# Nanobody design review: a recombinase target

The target is a resolvase/invertase-type recombinase catalytic domain-containing protein from Actinomycetes.

Target sequence: MPSSEKEPAYGYLRLIDVPDDEVEVLEKQLREYAHAHNLRLLDIHHDRGRGLSVGQVVAMLQRGGIQHLVVPSLEHVSSHPIVRMVFCEAVYLDAGAEVHEVLGEQDQSEHSD

Starting nanobody, numbered sequentially: AVQLQASGGGFVQPGGSLRLSCAASGFTSSIDAMGWFRQAPGKEREFVSAINWNTGRAYYADSVKGRFTISRDNSKNTVYLQMNSLRAEDTATYYCAALKLYYGNLGDPEDYWGQGTQVTVSS

In silico complex, binder last:
């Protein structure tokens, strides 16, 4: 069985009041993470409005058949601790996908290696 | 109208127990999560515990793990917080919250808050 096939991924950025040069940095970080983790980053959704709902994110992943969602951190997605928890659970249970935090505590050792 | 009714606060000695409850009414669709926050005078409101309404999975702030237990009764839209081994630092006004998340946005969720119930832990 091939173990080297890249799985497709989407990125998600919430960009309320984020300067354009900072957006480019975040996009680069998502692309670098995807490359390092053998993911094919197909698109990065730029959320400049009120924000997507959990249901809208799940629907986006389901429509694309995408099992990998790449974000800077869960704190970037939402400052609300309950929202972060429900978001991760819904992505996993409803979309069958995994949330990857590029800048979170979970990734520090990978970046060091 | 949407209402959250919190109750069960009171005075207790250190090491004692209290059970808070919060009943939600007036929702036209299901709640996605409920939880508890607390605020001591002069401090910012802090997260205590939450439960995912659909899965039943519970979450706790590190400061209360092992001492507090959250549970739910879906048929009554009610969440409970069992507080054991209470300490002076648990003294605060406790607020329940409910979230409708699937239709609200991630950065500004549709959340609802109850009036507080006072918990005082003192000798």
């Amino acid at each position: 069985m091939p173990s080297s096939e890249k799985e497709p991924a989407y990125g998600y950025l919430r960009l309320i009041d984020v300067p354009d040069d900072e957006v480019e940095v975040l996009e680069k970080q998502l692309r670098e993470y995807a490359h390092a983790h053998n993911l094919r980053l197909l698109d990065i959704h730029h959320d400049r409005g009120r924000g997507l709902s959990v249901g809208q994110v799940v629907a986006m992943l389901q429509r694309g058949g995408i099992q990998h969602l790449v974000v800077p951190s869960l704190e970037h997605v939402s400052s609300h601790p309950i929202v972060r928890m429900v978001f991760c659970e819904a992505v996993y249970l409803d979309a069958g996908a995994e949330v990857h935090e590029v800048l979170g505590e979970q990734d520090q050792s990978e970046h060091s290696d | 109208a949407v209402q959250l009714q919190a109750s069960g606060g009171g005075f207790v000695q250190p090491g004692g127990s209290l059970r808070l409850s919060c009943a939600a009414s007036g929702f036209t669709s299901s709640i996605d999560a409920m939880g508890w926050f607390r605020q001591a005078p002069g401090k910012e409101r802090e997260f205590v515990s939450a439960i995912n309404w659909n899965t039943g999975r519970a979450y706790y702030a590190d400061s209360v793990k092992g001492r507090f237990t959250i549970s739910r009764d879906n048929s009554k839209n009610t969440v409970y917080l069992q507080m054991n081994s209470l300490r002076a630092e648990d003294t605060a006004t406790y607020y329940c919250a409910a979230l409708k998340l699937y239709y609200g946005n991630l950065g500004d969720p549709e959340d609802y808050w109850g009036q507080g119930t006072q918990v005082t832990v003192s000798s």

All structures and outcomes here come from computational prediction, not measurement.

## 1. Binder Ala50 and Arg57

The swaps are alanine 50 to leucine and arginine 57 to histidine, in CDR2. The originals rest against target Ile82 and Glu89, respectively. In a word, predicted binding is worse. No reliable binding position emerges, perhaps because leucine crowds Ile82 or histidine suits the acidic Glu89 less well.

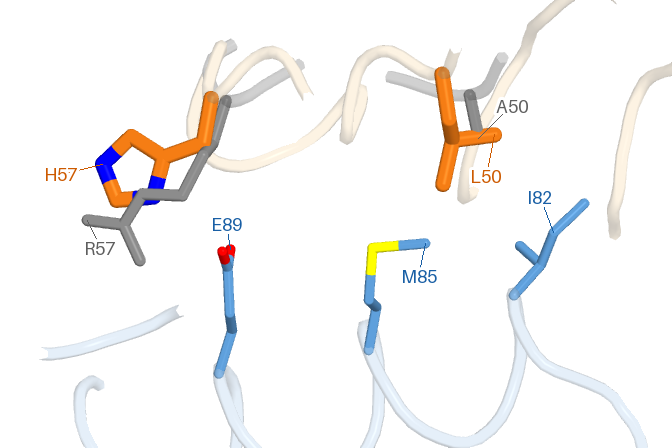
Alanine 50 to leucine and arginine 57 to histidine, with old side chains gray, new ones orange, and target Ile82, Met85 and Glu89 blue. Throughout, dashed lines are the polar contacts of just the one model drawn; the text follows the consensus of the predictions, so the two can differ.

## 2. Binder Asp32 and Gly104

This variant takes aspartate 32 to serine and glycine 104 to lysine. Asp32 grazes target Val86, and Gly104 skims target residues 52–54. The predicted outcome is a decline. The complex becomes uncertain, and such light contacts do not explain why.

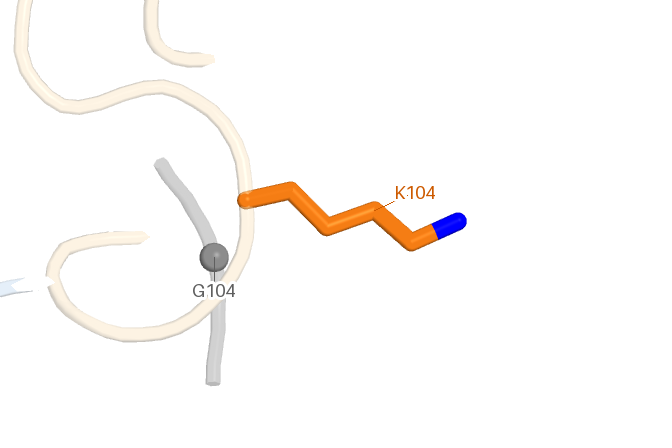
Glycine 104 to lysine, with no target residue close enough to draw.

## 3. Binder Arg57 and Gly104

Arginine 57 to alanine, against target Glu89, accompanies glycine 104 to isoleucine, beside target residues 52–54. Predicted affinity is essentially unaltered. Both new residues make only glancing contact, and binder Phe47 leaves target Met85. Neither original seems essential, and the starting design remains the current lead.

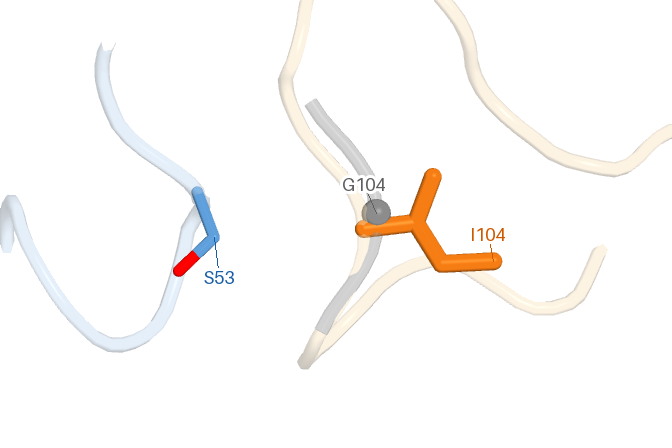
Glycine 104 to isoleucine, with target Ser53.

## 4. Binder Ala50 and Asn52

The swaps are alanine 50 to aspartate and asparagine 52 to phenylalanine. Ala50 meets target Ile82, while Asn52 hydrogen-bonds to target Glu89. Modelled binding is far weaker than the current lead's. The binder cannot be placed reliably, plausibly because a charge now faces nonpolar Ile82 and phenylalanine offers Glu89 no hydrogen bond.

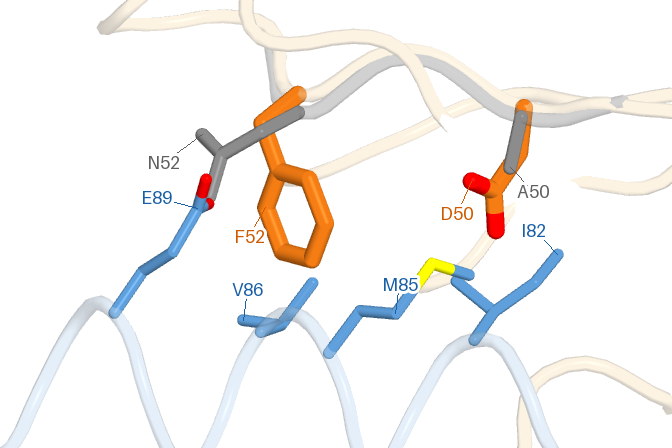
Alanine 50 to aspartate and asparagine 52 to phenylalanine, overlaid on the earlier pose with target Ile82, Met85, Val86 and Glu89.

## 5. Binder Leu106 and Gly107

In CDR3, leucine 106 to asparagine joins glycine 107 to asparagine. Leu106 nestles among target Tyr12, Leu52, Val54, Val77 and Phe87, its backbone hydrogen-bonding to Leu52 and Ser78. Gly107 brushes target Arg14, Arg50 and Val77. In short, the prediction is far worse. No dependable complex forms, and a polar amide probably suits that greasy pocket poorly.

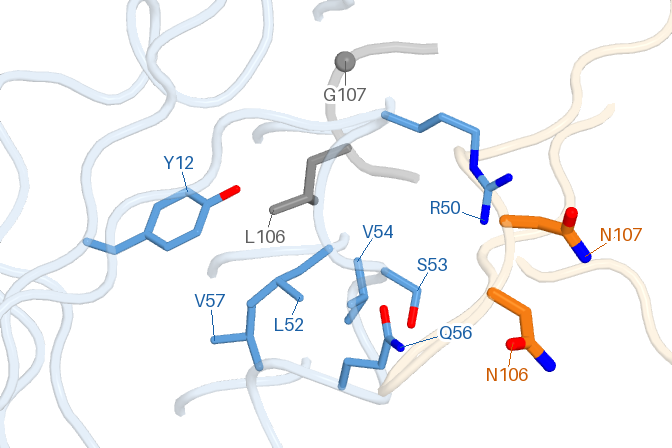
Leucine 106 and glycine 107 to asparagine, overlaid on the earlier pose near target Tyr12, Arg50, Leu52 and Val54.

## 6. Binder Ala50 and Gly104

Alanine 50 to leucine, against target Ile82, comes with glycine 104 to tyrosine, beside target residues 52–54. The computed outcome is a steep decline. Placement is again uncertain. Leucine 50 is shared with variant 1, suggesting crowding there, though tyrosine may contribute.

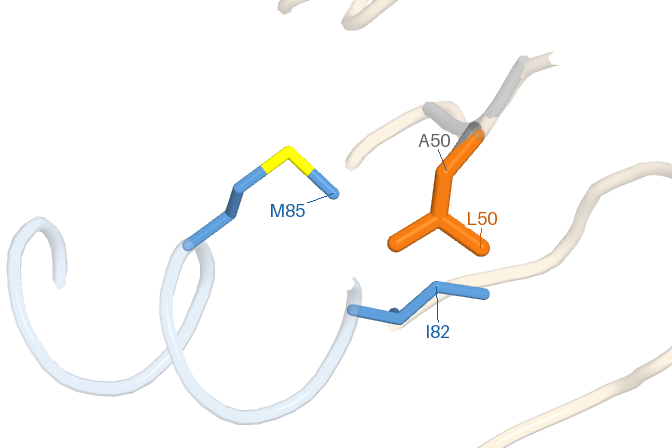
Alanine 50 to leucine, overlaid on the earlier pose with target Ile82 and Met85.

## 7. Binder Leu101 and Leu106

The swaps are leucine 101 to phenylalanine and leucine 106 to proline. Leu101 contacts target Val54, Val83 and Val86, while Leu106 fills the pocket. Predicted affinity is severely compromised. No convincing arrangement appears. Proline lacks a backbone NH, which could disrupt pairing with target Leu52.

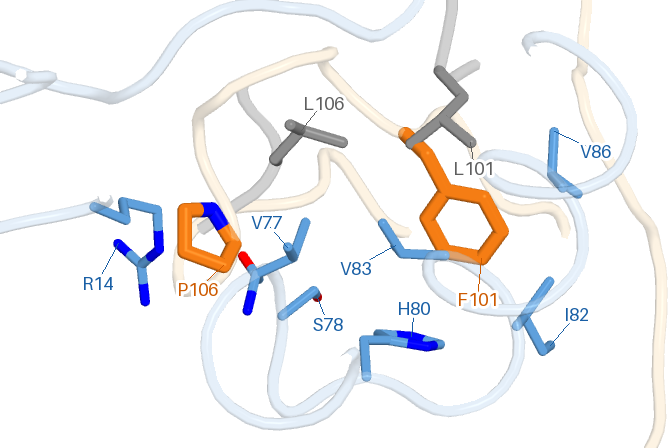
Leucine 101 to phenylalanine and leucine 106 to proline, overlaid on the earlier pose near target Val77, Ser78, Val83 and Val86.

## 8. Binder Leu101 and Asp111

This variant takes leucine 101 to isoleucine and aspartate 111 to glutamate. Leu101 meets the same target valines, and Asp111 scarcely reaches target His80. Modelled binding is far stronger than the current lead's. Ile101 trades target Val54 for Ile82, keeping Val83 and Val86, and Glu111 hydrogen-bonds to His80. Earlier branching may fit this helix better, and glutamate's extra carbon probably supplies reach, but their contributions cannot be separated. Both carry forward into the current lead.

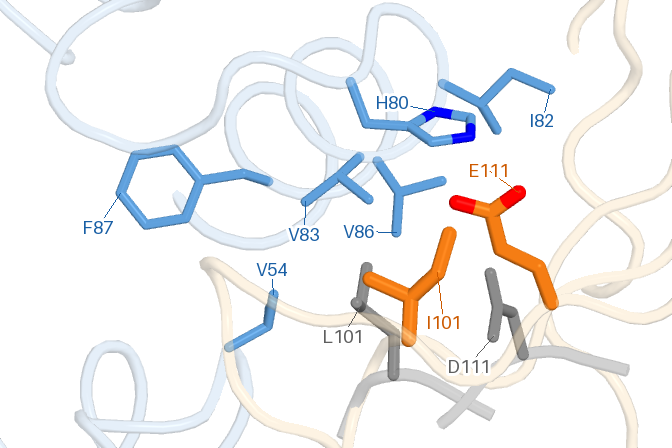
Leucine 101 to isoleucine and aspartate 111 to glutamate, with target His80, Ile82, Val83 and Val86.

## 9. Binder Leu99 and Pro109

Leucine 99 to valine, against target His80 and Ile82, joins proline 109 to serine, against target Val83. Put briefly, predicted binding is much worse. Val99 keeps both partners and adds Val83, but Ser109 hardly reaches Val83, and binder Ile101 loses Ile82. Smaller side chains and a looser loop may cover the helix less snugly.

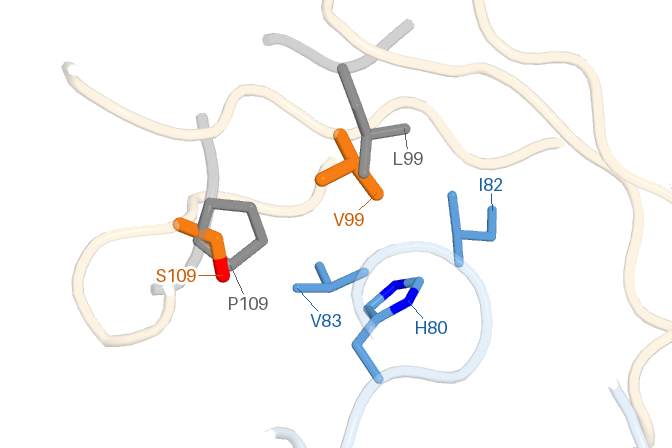
Leucine 99 to valine and proline 109 to serine, with target His80, Ile82 and Val83.

## 10. Binder Tyr102 and Asn105

The swaps are tyrosine 102 to serine and asparagine 105 to tryptophan. Tyr102 pairs backbones with target Val54 and Gly55, contacts Ala90 and hydrogen-bonds to Asp94. Asn105 bonds to target Arg50's backbone and touches Gly51. The predicted outcome is a large decline. Ser102 merely brushes target Ser53, while Trp105 lies against Arg50 and Gly51 without the bond. Losing tyrosine's network is a likely cause.

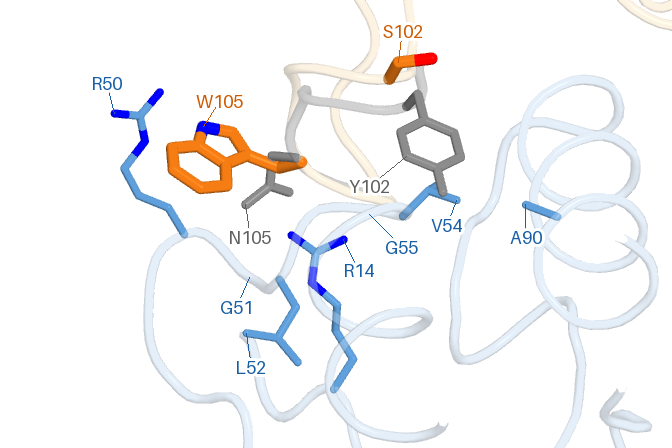
Tyrosine 102 to serine and asparagine 105 to tryptophan, with target Arg50, Gly51, Val54, Gly55 and Ala90.

## 11. Binder Trp53 and Leu99

Tryptophan 53 to arginine accompanies leucine 99 to valine. Trp53 has no consistent target partner, while Leu99 meets target His80 and Ile82. Computed affinity is badly compromised. Arg53 finds no steady partner either, Val99 keeps only Ile82, and binder Arg57 loses its salt bridge to target Glu89. Together with variant 9, this suggests valine is too short.

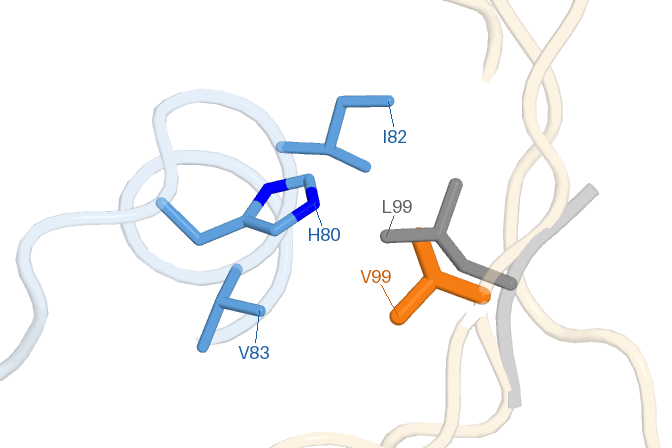
Leucine 99 to valine, with target His80, Ile82 and Val83.

## 12. Binder Leu99 and Ile101

Leucine 99 to isoleucine, against target His80 and Ile82, joins isoleucine 101 to phenylalanine, against target Ile82, Val83 and Val86. Predicted binding is weaker than the current lead's. Ile99 retains its partners, but Phe101 trades Ile82 for target Val54, and binder Tyr102 leaves target Ala90. The larger ring may displace its neighbour.

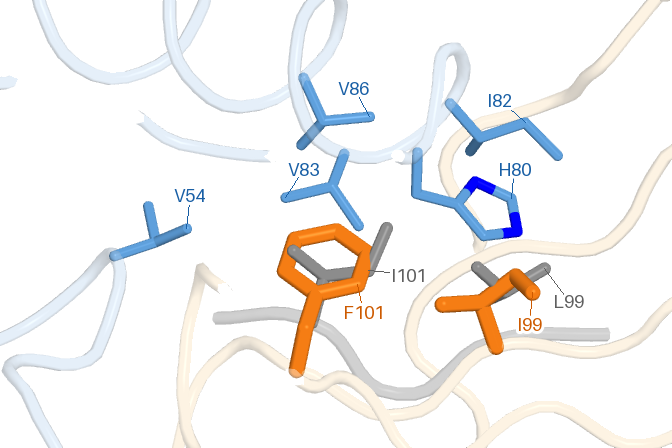
Leucine 99 to isoleucine and isoleucine 101 to phenylalanine, with target Val54, His80, Ile82, Val83 and Val86.

## 13. Binder Thr55 and Tyr59

The swaps are threonine 55 to asparagine and tyrosine 59 to methionine. Both originals hydrogen-bond to target Glu89, and Tyr59 also contacts target Met85 and Ser112. In a word, the prediction is neutral. Both bonds disappear while Met59 keeps Met85, suggesting these bonds are dispensable. Neither swap is retained.

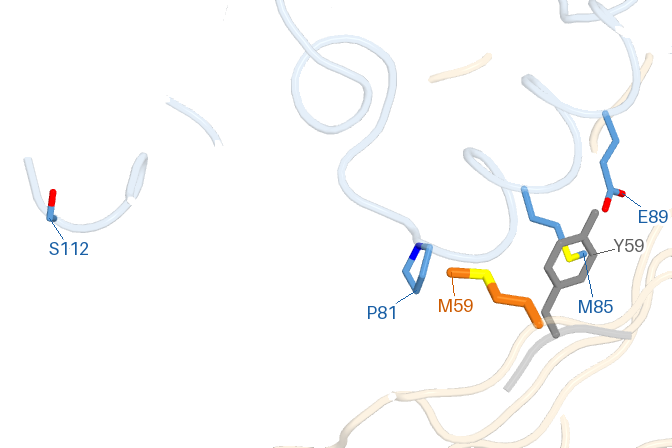
Tyrosine 59 to methionine, with target Pro81, Met85, Glu89 and Ser112.

## 14. Binder Ala50 and Leu106

Alanine 50 to isoleucine, against target Ile82, comes with leucine 106 to glutamine, in the target's nonpolar pocket. The modelled outcome is a sharp decline. No trustworthy placement results. Crowding at 50 and polarity at 106 are both plausible causes.

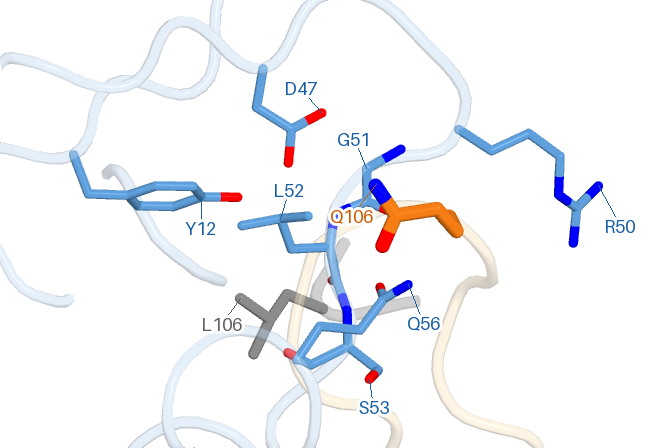
Leucine 106 to glutamine, overlaid on the earlier pose near target Tyr12, Arg50, Gly51 and Leu52.

## 15. Binder Tyr102 and Tyr103

This variant takes tyrosine 102 to proline and tyrosine 103 to aspartate. Tyr102 engages target Val54, Gly55, Ala90 and Asp94, while Tyr103 grazes target Ser53. Predicted affinity is heavily compromised. Neither replacement holds a contact, the binder shifts, and other links to target Arg50, Ile82 and Glu89 break. Proline probably distorts the backbone pairing.

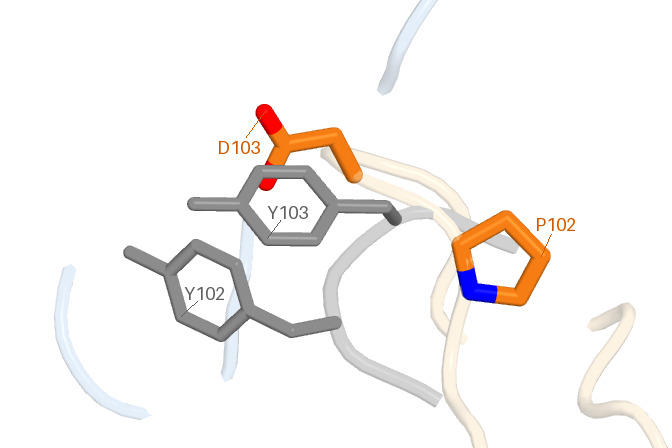
Tyrosine 102 to proline and tyrosine 103 to aspartate, with the old binder overlaid on the new pose and no target residue close enough to draw.

## 16. Binder Ile101 and Tyr102

Isoleucine 101 to phenylalanine accompanies tyrosine 102 to valine. Ile101 covers target Ile82, Val83 and Val86, and Tyr102 spans target Val54, Gly55, Ala90 and Asp94. Modelled binding is weaker than the current lead's. Phe101 again trades Ile82 for Val54, Val102 keeps only the backbone bonds, and binder Asn52 and Thr55 lose contacts with target Glu89. The surviving backbone bonds may explain a milder decline than in variants 10 and 15.

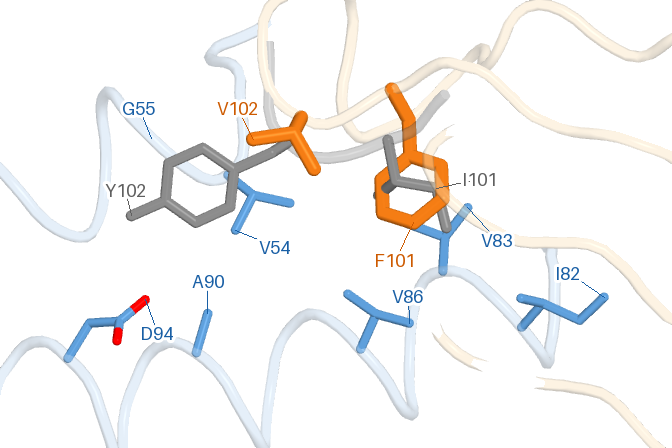
Isoleucine 101 to phenylalanine and tyrosine 102 to valine, with target Val54, Gly55, Ile82, Ala90 and Asp94.

## 17. Binder Ala33 and Asn105

The swaps are alanine 33 to glycine, in CDR1, and asparagine 105 to proline. Ala33 skims target Ile82 and Val86, while Asn105 bonds to target Arg50's backbone and touches Gly51. In a word, predicted binding is better. Gly33 only grazes Ile82, and Pro105 rests against Arg50 and Gly51. Proline may stiffen the loop enough to offset the lost bond, though glycine could contribute. Both swaps enter the current lead.

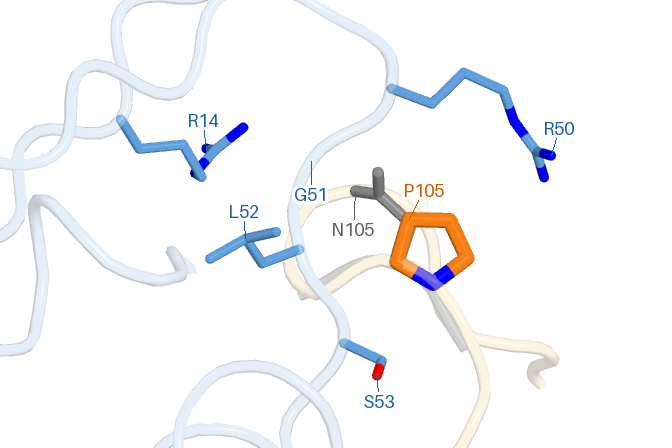
Asparagine 105 to proline, with target Arg14, Arg50, Gly51, Leu52 and Ser53.

## 18. Binder Gly104 and Leu106

Glycine 104 to histidine, beside target residues 52–54, joins leucine 106 to tryptophan, among target Tyr12, Leu52, Val77 and Phe87. The predicted outcome is a decline. His104 stays peripheral, while Trp106 spreads further and hydrogen-bonds to Tyr12 and Val77's backbone. However, binder Ile101, Tyr102 and Pro105 lose target Ile82, Ala90 and Gly51, respectively. The large ring may fit at its neighbours' expense.

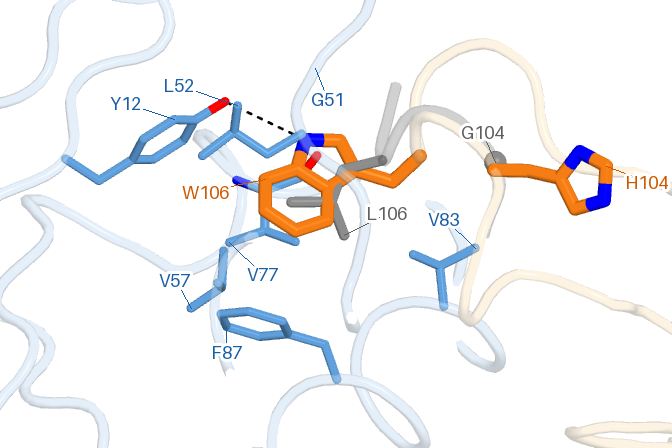
Glycine 104 to histidine and leucine 106 to tryptophan, with target Tyr12, Leu52, Val77 and Phe87.

## What the predictions favor

The best design is variant 17, combining alanine 33 to glycine, leucine 101 to isoleucine, asparagine 105 to proline and aspartate 111 to glutamate. It is predicted to bind far better than the start, with moderate confidence in its interface.

Final sequence: AVQLQASGGGFVQPGGSLRLSCAASGFTSSIDGMGWFRQAPGKEREFVSAINWNTGRAYYADSVKGRFTISRDNSKNTVYLQMNSLRAEDTATYYCAALKIYYGPLGDPEEYWGQGTQVTVSS

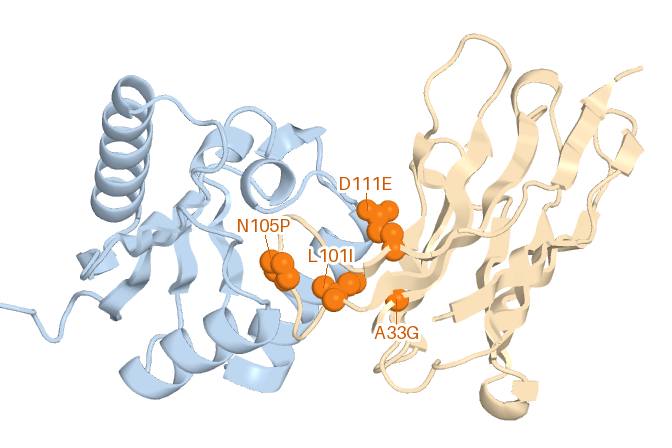
The final complex, with the target pale blue, the binder pale orange and side chains that differ from the start as orange spheres.

Because swaps come in pairs, preferences at single positions are inferences. The predictions favor a CDR3 with leucine at 106 in the target's nonpolar pocket and tyrosine at 102 reaching from target Val54 and Gly55 to Asp94. They also favor binder Leu99, Ile101 and Pro109 over the target's Ile82–Val86 surface, Glu111 reaching target His80, and Pro105 alongside Gly33. Binder framework residues Phe37 and Phe47 cover target Pro81 but remain untested.

Binder positions 55, 57 and 59 appear more tolerant, and 104 accepts isoleucine. The predictions disfavor bulk or charge at binder position 50, valine at 99, phenylalanine at 101, small residues or proline at 102, and polar residues, proline or tryptophan at 106. Overall, they favor snug nonpolar packing that preserves backbone pairing over extra bulk that costs neighbouring contacts.